# Minibinder designs against a Streptomyces TIGR02391 family protein

The starting design was a helical minibinder of 87 residues that could not be placed with confidence on its target, a TIGR02391 family protein from Streptomyces. All structures and binding effects described here were predicted by computation, not measured at the bench.

Target sequence: MAAARTVNRRLQQKLGRHDIGETDLCMQAFDMKDPAAGKPRLRFDGDRNTPTWRARQEGAKYLAAGAFLALRNVAAHEDEVTWTEQEALEHLATLSVLARRIEQCAVERAT

Starting binder sequence: DLSLLKRLFEPYKYVFRFVLEDAEESSESSSFSSDSEESEEAEALLDFIIRIMYRVFKRLNGEDGDEDESISYEEFKAFFFRLAKEQ

This is the structural model for those sequences.
Amino acid sequence: MAAARTVNRRLQQKLGRHDIGETDLCMQAFDMKDPAAGKPRLRFDGDRNTPTWRARQEGAKYLAAGAFLALRNVAAHEDEVTWTEQEALEHLATLSVLARRIEQCAVERAT
Amino acid sequence: DLSLLKRLFEPYKYVFRFVLEDAEESSESSSFSSDSEESEEAEALLDFIIRIMYRVFKRLNGEDGDEDESISYEEFKAFFFRLAKEQ
């Protein structure tokens, strides 16, 4: 739970957006549309005209949105789920993959 | 030993760095942030991660109740932070 919140705060800080977060923010950040005022984008390096780059970009979008939905919504429904150490490590690794994707991207701004 | 620590750290280094950065940022600007709840949360998360990693490290080393031969929690924590800062 707290790890997902930390990743969200780092994402918000990287984009300079504190008006939205988590699922909504990552859906906009990785969106294929060009940036607009107040809507900066995260962009992987490489040739944006290739199917490989497009798959990488959209894959990151859905990975991020799914992680926030799954980890936050399940916790809200459950009364203190007791995760095994293995399950905790699996969730941390998932969030670390997301964090790496965020670090790999450059911020693209309209202005 | 050191090789094992690096292998244990590598899959989690990116989320650990985010948590560490969050904790450091809260400390630097704590008086002008609306409150310090973020700093406490970041430190609690770091402790939680390190405790889990410590338990896994001890299991992988095969140590059976002999504290005299095992690395202490505080020593493990210091090595873990050092590895995080190497990057």
């Amino acid at each position: 739970m707290a790890a997902a919140r930390t990743v969200n705060r780092r994402l918000q800080q990287k984009l300079g957006r504190h008006d939205i977060g988590e699922t909504d923010l990552c859906m906009q950040a990785f969106d294929m549309k060009d940036p607009a005022a107040g809507k900066p984008r995260l962009r992987f390096d490489g040739d944006r005209n290739t199917p490989t780059w497009r798959a990488r970009q959209e894959g990151a979008k859905y990975l991020a949105a799914g992680a926030f939905l799954a980890l936050r919504n399940v916790a809200a429904h459950e009364d203190e789920v007791t995760w095994t150490e293995q399950e905790a490590l699996e969730h941390l690794a998932t969030l670390s993959v997301l964090a790496r994707r965020i670090e790999q991207c450059a911020v693209e701004r309209a202005t | 030993d050191l090789s094992l620590l690096k292998r244990l750290f590598e899959p989690y280094k990116y989320v650990f760095r985010f948590v560490l950065e969050d904790a450091e940022e809260s400390s630097e600007s704590s008086s002008f942030s609306s409150d310090s709840e973020e700093s406490e949360e970041a430190e609690a998360l770091l402790d939680f991660i390190i405790r889990i990693m410590y338990r896994v490290f001890k299991r992988l080393n095969g140590e059976d109740g002999d504290e005299d031969e095992s690395i202490s929690y505080e020593e493990f924590k210091a090595f873990f932070f050092r590895l995080a800062k190497e990057q």

A script chose the swaps and made each set in the parent sequence, meaning the best binder up to that point.

Design 1. The predicted outcome of Y14→Q/E25→I/E41→D was a less stable complex. The swaps removed an aromatic ring and a negative charge from binder helix 2 and shortened an acidic side chain in helix 3. Neither this design nor the starting one had a reliable placement, so no contacts explained the difference. The starting design remained the parent sequence.

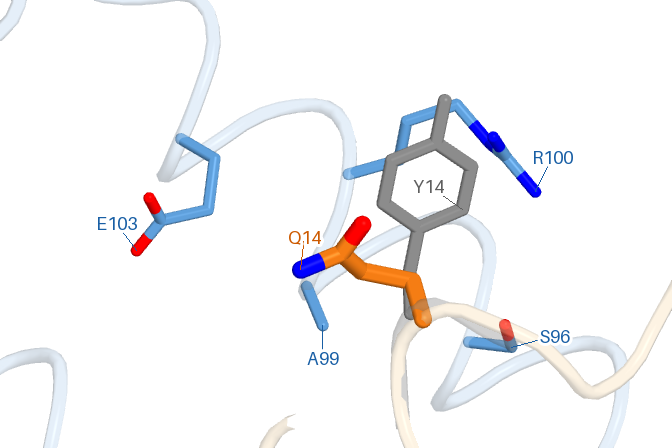
Binder swap Y14→Q, with the old side chain in gray, the new one in orange, and target S96, A99, R100 and E103 in blue. Only one of the repeated predictions is pictured each time, with dashes for its possible hydrogen bonds; some don't hold up in repeat predictions, and the text doesn't count them.

Design 2. Next came F48→Y/V56→A, which raised the predicted affinity. The binder now took a defined position, with two helix 3 residues at the edge of the interface: Y48 grazed target A88, and A56 grazed target L89. The added hydroxyl or the smaller side chain may have helped the helix settle, but such light contacts did not single out either. Both swaps were carried forward.

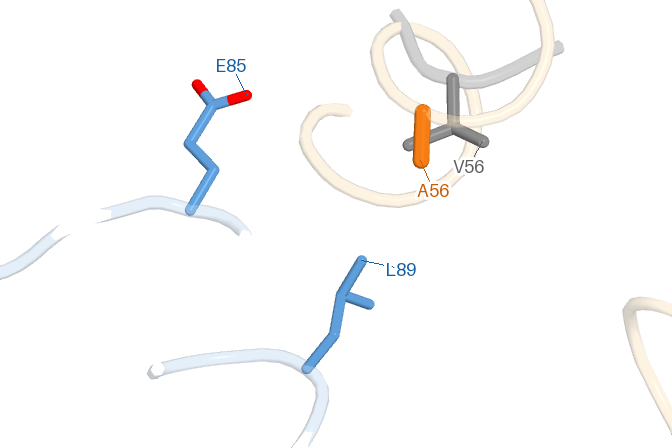
Binder swap V56→A, with target E85 and L89.

Design 3. The main point about Y12→F/R55→Q was that it weakened the modelled interaction. In the parent sequence, loop residue Y12 lay against target L89, L92 and A93, while R55 in helix 3 formed a salt bridge with target E85. Without the hydroxyl and the positive charge, the binder had no dependable position. Either loss could have been responsible.

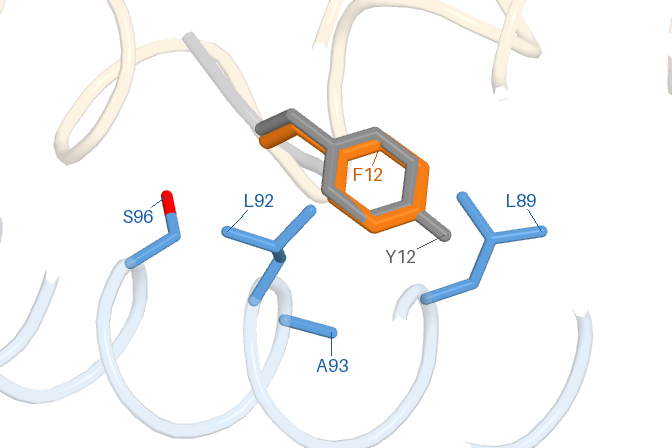
Binder swap Y12→F, with target L89, L92, A93 and S96.

Design 4. K13→R/R55→W was worth a look because it impaired predicted binding. Binder K13, in helix 2, had only brushed target S96, and arginine preserved its charge. Tryptophan could not replace the salt bridge from binder R55 to target E85, which made that swap the likelier reason the placement became uncertain.

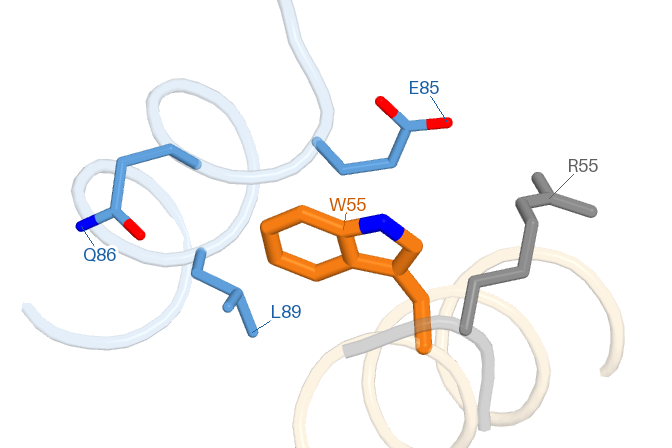
Binder swap R55→W, with target E85, Q86 and L89.

Design 5. Against the parent sequence, F18→W/A42→K/I49→V was computed to be far worse. Binder F18, in helix 2, had nestled among target V7, R10, A99 and E103. In binder helix 3, I49 had touched target L92, and A42 had no lasting contact. One contacting side chain grew while another shrank, and with no reliable structure for the result, their effects could not be separated.

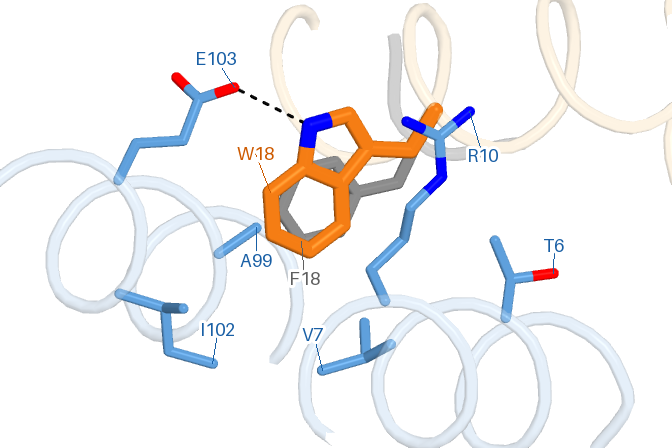
Binder swap F18→W, with target T6, V7, R10, A99, I102 and E103.

Design 6. With Y14→I/E41→A, the binder was expected to bind much less tightly. Binder Y14 had made a backbone hydrogen bond to target S96 and rested against S96, A99 and R100, whereas binder E41 had no steady partner. The new design found no clear position, perhaps because branched isoleucine could not cover the surface that the flat ring had.

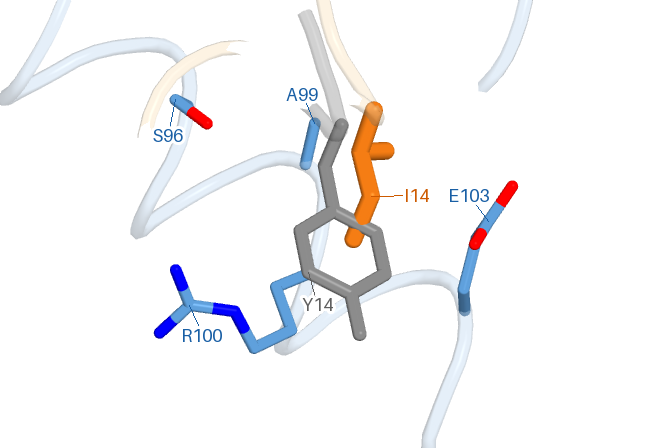
Binder swap Y14→I, with target S96, A99, R100 and E103.

Design 7. The computed outcome of Y12→S/F18→W/E40→R was a destabilized complex. Serine removed the ring that had covered target L89, L92 and A93, tryptophan enlarged the ring beside target V7 and R10, and the charge reversal in helix 3 fell outside the interface. Lost hydrophobic contact at position 12 was a plausible cause, though the binder could not be placed well enough to tell.

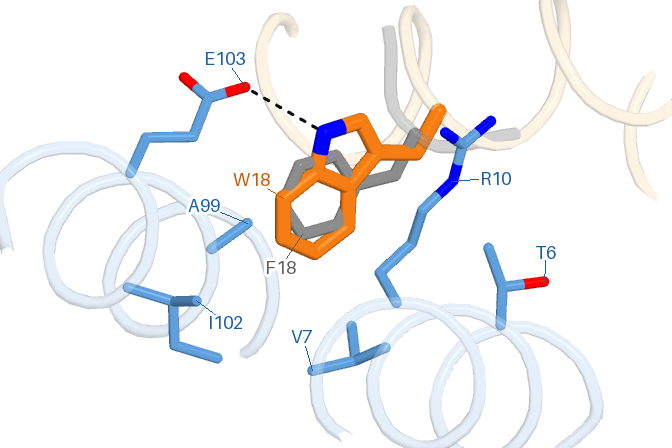
Binder swap F18→W, near target V7, R10, A99, I102 and E103.

Design 8. Next came E21→Q/I52→Y, which sharply lowered the predicted affinity. Binder E21, in helix 2, had formed a salt bridge with target R10, and binder I52, in helix 3, had fitted against target E85 and L89. Glutamine gave up the charge, and tyrosine may have been too bulky for the space. No trustworthy binding arrangement remained.

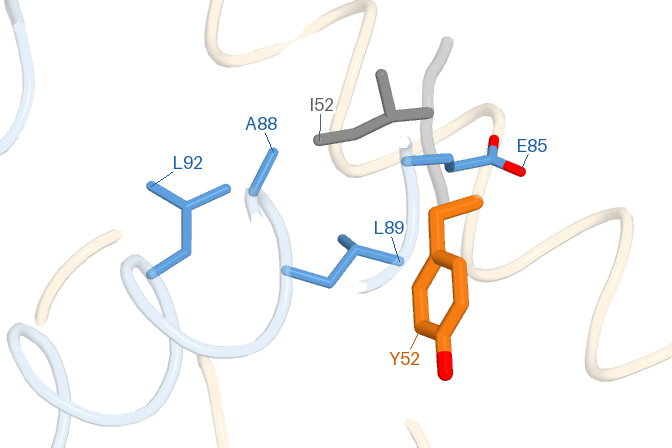
Binder swap I52→Y, with target E85, A88, L89 and L92.

Design 9. Against the parent sequence, D1→S/S29→E was computed to be far better. Neither position, one at the binder's N-terminus and the other in helix 2, made steady contact with the target before or after, so the contacts did not explain the gain. Moving a negative charge may have affected the binder's own fold. Both swaps were carried forward.

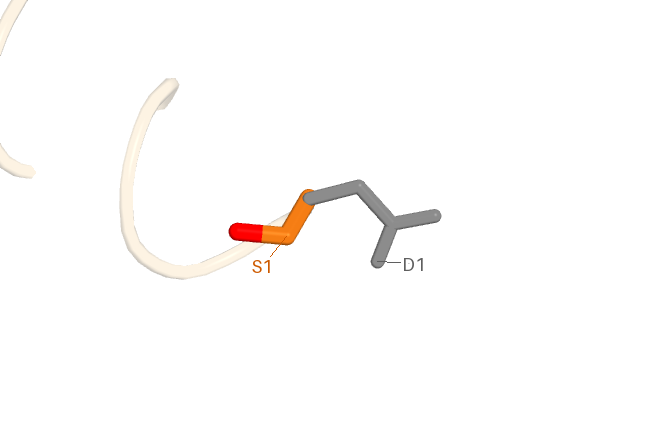
Binder swap D1→S, with no target residue near enough to be drawn.

Design 10. The main point about E25→Q/L45→F/I49→T was that it greatly weakened the modelled interaction. Binder E25 had paired with target R10, binder L45 had leaned on target A2 and A3, and binder I49 had met target L92. The swaps removed a charge, added bulk and put a polar group against a leucine. Any of these might have cost the binder its defined position.

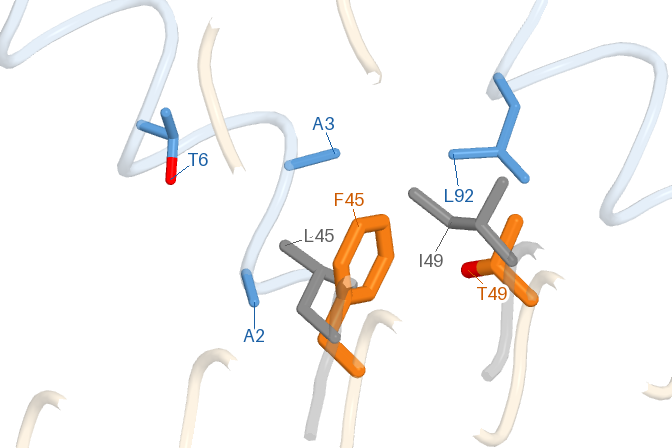
Binder swaps L45→F/I49→T, with target A2, A3, T6 and L92.

Design 11. E21→R/I49→V/R55→E deserved attention because it severely impaired predicted binding. It reversed the binder's charge at the salt bridges to target R10 and E85, and trimmed the side chain against target L92. The binder no longer docked convincingly, probably because attraction had turned to repulsion on both of its contacting helices.

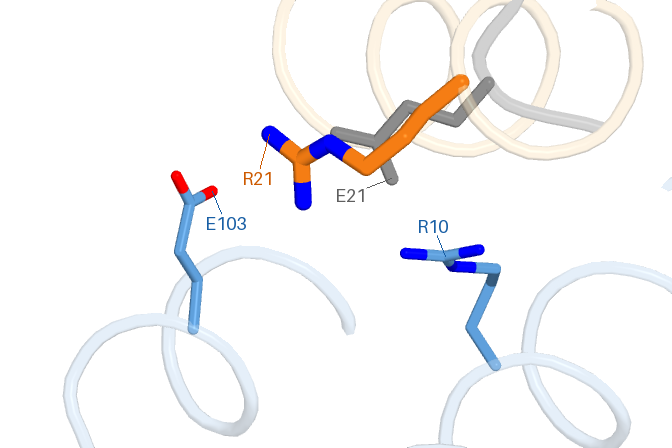
Binder swap E21→R, with target R10 and E103.

Design 12. With Y12→W/K13→H, binding was expected to be much looser. Binder Y12 had covered target L89, L92 and A93, while binder K13 had only skimmed target S96. The larger ring may not have fitted where tyrosine did, but the new placement was uncertain and histidine could also have contributed.

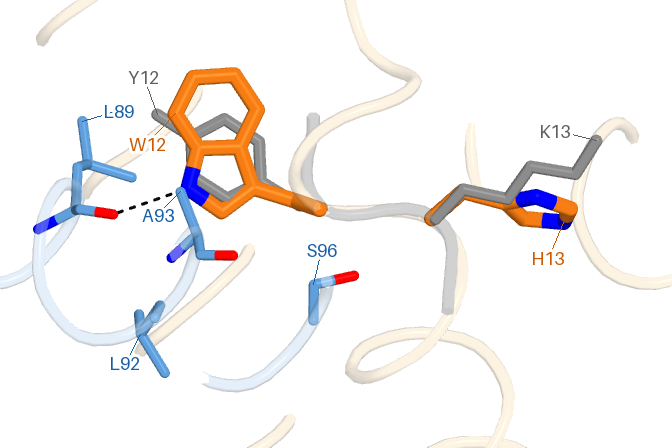
Binder swaps Y12→W/K13→H, with target L89, L92, A93 and S96.

Design 13. The predicted outcome of Y12→T/V15→L/L45→A was a far less stable complex. Binder V15, in helix 2, had sat against target L95 and S96, with a backbone hydrogen bond to the serine. That side chain grew, while those facing target L89, L92 and A93 and target A2 and A3 shrank. Thinning two hydrophobic contacts at once may explain why no firm placement emerged.

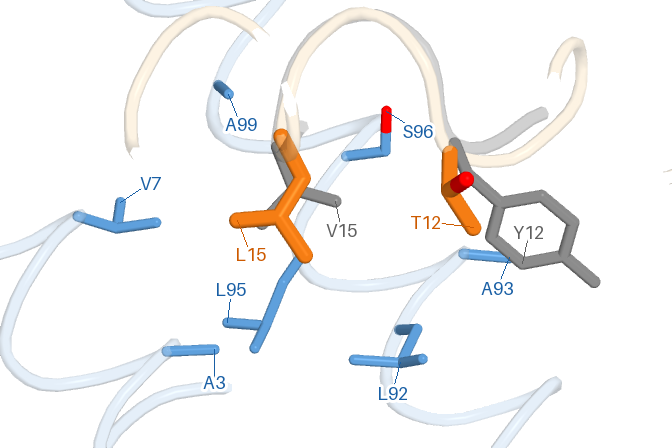
Binder swaps V15→L/Y12→T, with target A3, V7, L92, A93, L95, S96 and A99.

Design 14. Next came Y12→L/R55→K, which greatly lowered the predicted affinity. Binder L12 still reached target L92 and A93 but lost L89. Binder K55 kept the salt bridge to target E85, and binder E41 gained a contact with target A2. The contacts changed little for so large a drop, suggesting that side-chain shape mattered beyond hydrophobicity and charge.

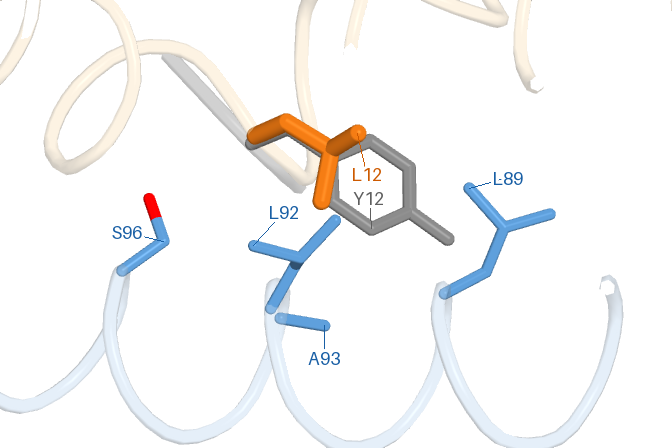
Binder swap Y12→L, with target L89, L92, A93 and S96.

Design 15. Against the parent sequence, Y12→L/R59→K was computed to be worse. Again binder L12 missed target L89, and binder E41 reached target A2. In helix 3, K59 lost the salt bridge that R59 had made with target E85. Even so, the drop was smaller than in design 14, which shared Y12→L, so arginine seemed harder to replace at position 55 than at 59.

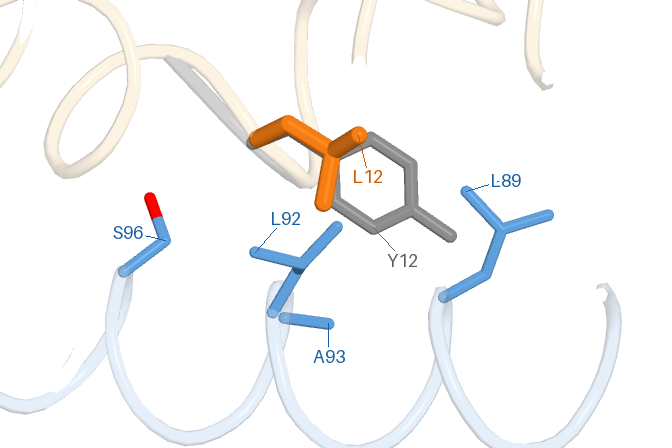
Binder swap Y12→L, near target L89, L92, A93 and S96.

Design 16. The main point about Y14→D/V15→L/A56→K was that it greatly weakened the modelled interaction. Yet binder D14 added a salt bridge to target R100, binder L15 reached target A3 and L92, and binder K56 pressed on target L89. Elsewhere, binder E41 gained a salt bridge to target R9, while binder D22 lost its own to target R10. The added contacts did not account for the result. Losing the ring at position 14, or partly burying new charges, may have outweighed them.

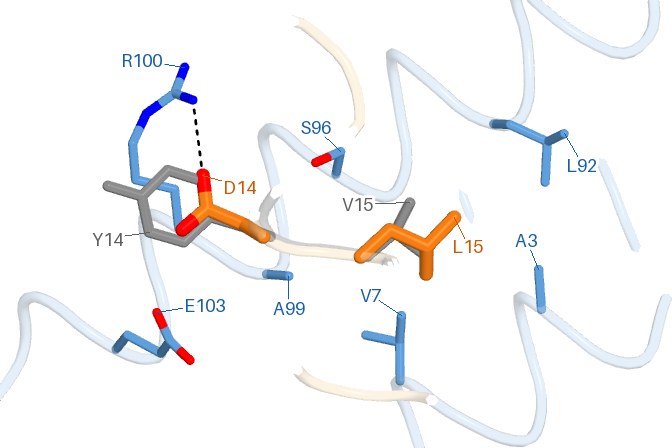
Binder swaps V15→L/Y14→D, with target A3, V7, L92, S96, A99, R100 and E103.

Design 17. Y12→T/V15→L/F18→W was of interest because it impaired predicted binding. Binder W18 kept the old ring's contacts and added hydrogen bonds with target R10 and E103, and binder L15 traded target L95 for A3 and L92. Binder T12, however, lost target L89 and A93. Contacts from binder Y14, V19 and E25 to target A99, T6 and R10, respectively, also disappeared. The smaller side chain at position 12 may have cost more than the other swaps returned.

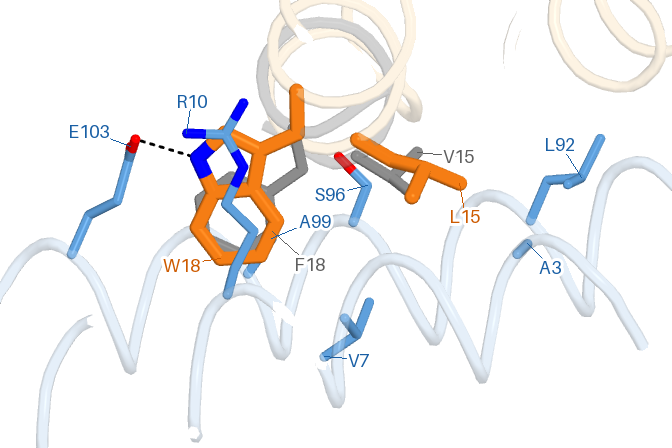
Binder swaps F18→W/V15→L, with target A3, V7, R10, L92, S96, A99 and E103.

Design 18. With E10→Y/K13→N/D22→W, the binder was expected to bind less tightly. Binder Y10, in helix 1, came just within reach of target R100, and binder N13 stayed in glancing contact with target S96. In helix 2, W22 lay across target A2, T6 and R9 but gave up the aspartate's salt bridges to target R9 and R10. Binder E25 switched from the latter arginine to the former. This basic patch appeared to suit an acid better than a large ring.

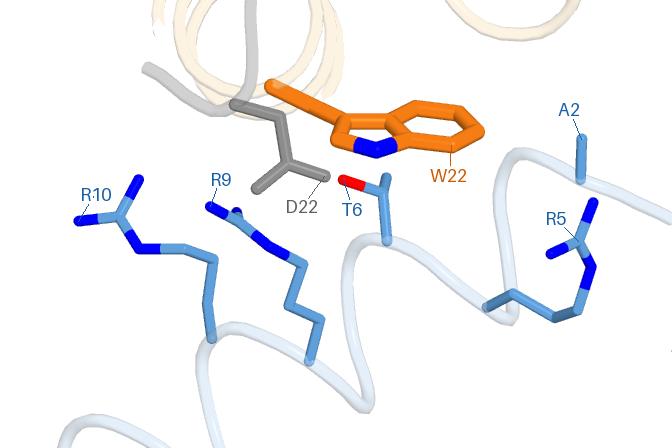
Binder swap D22→W, with target A2, R5, T6, R9 and R10.

Design 19. The predicted outcome of V15→L/F18→W/F81→I was a more stable complex. Binder L15 exchanged target L95 for L92 and kept its hold on S96. Binder W18 retained the phenylalanine's contacts, adding a backbone hydrogen bond with target R10 and a hydrogen bond to target E103, which an indole NH can donate and a phenyl ring cannot. Position 81, in helix 4, stayed off the interface. Binder Y12 gained a backbone hydrogen bond to target S96 and binder E41 engaged target A2 and R9, although binder E25 lost its salt bridge to target R10. Design 17 differed only at positions 12 and 81, suggesting that keeping Y12 mattered, though I81 may also have helped. All three swaps were kept.

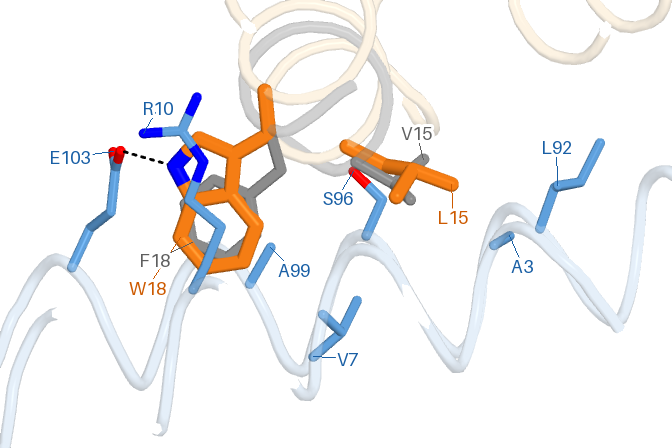
Binder swaps F18→W/V15→L, near target A3, V7, R10, L92, S96, A99 and E103.

Design 19 was the best overall, with a confidently modelled interface and far better predicted binding than the starting design. It carried D1→S/V15→L/F18→W/S29→E/F48→Y/V56→A/F81→I.

Final binder sequence: SLSLLKRLFEPYKYLFRWVLEDAEESSEESSFSSDSEESEEAEALLDYIIRIMYRAFKRLNGEDGDEDESISYEEFKAFFIRLAKEQ

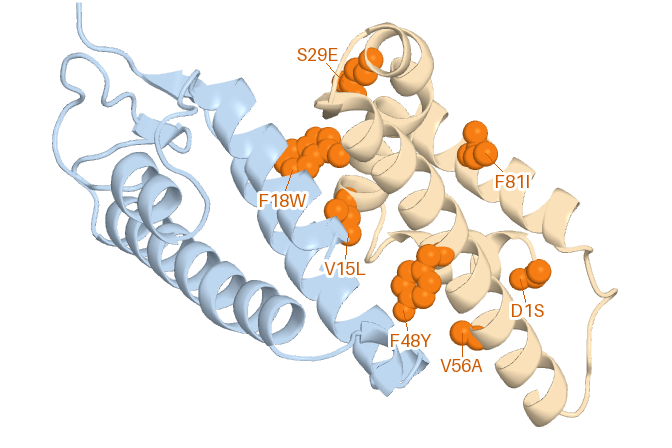
The whole final complex, with the target in pale blue, the binder in pale orange and the side chains that differ from the start as orange spheres.

On this target, the predictions favored a closely fitted hydrophobic center flanked by complementary charges. In the center, they favored binder Y12 over target L89, L92 and A93, and binder Y14 over target A99 and R100. Binder L15 and W18 did well together when Y12 was retained, the tryptophan lying among target V7, R10, A99, I102 and E103. Target S96 anchored backbone hydrogen bonds from binder P11, Y12, Y14 and L15. Aliphatic side chains at binder positions 45, 49 and 52 completed the surface against target A2, A3, L92 and L89.

At the edges, the predictions favored acids at binder positions 21 and 22 for target R10, and at 41 for target R5 and R9. They favored arginines at binder positions 55 and 59 for target E85, and the unvaried binder R17 paired with target E103. They disfavored designs that replaced Y12 or Y14, resized the aliphatic contacts in helix 3, or neutralized or reversed the salt bridges, although swaps always came in groups and individual blame remained an inference. Extra contacts alone did not ensure better predicted binding, and one large gain came from positions outside the interface.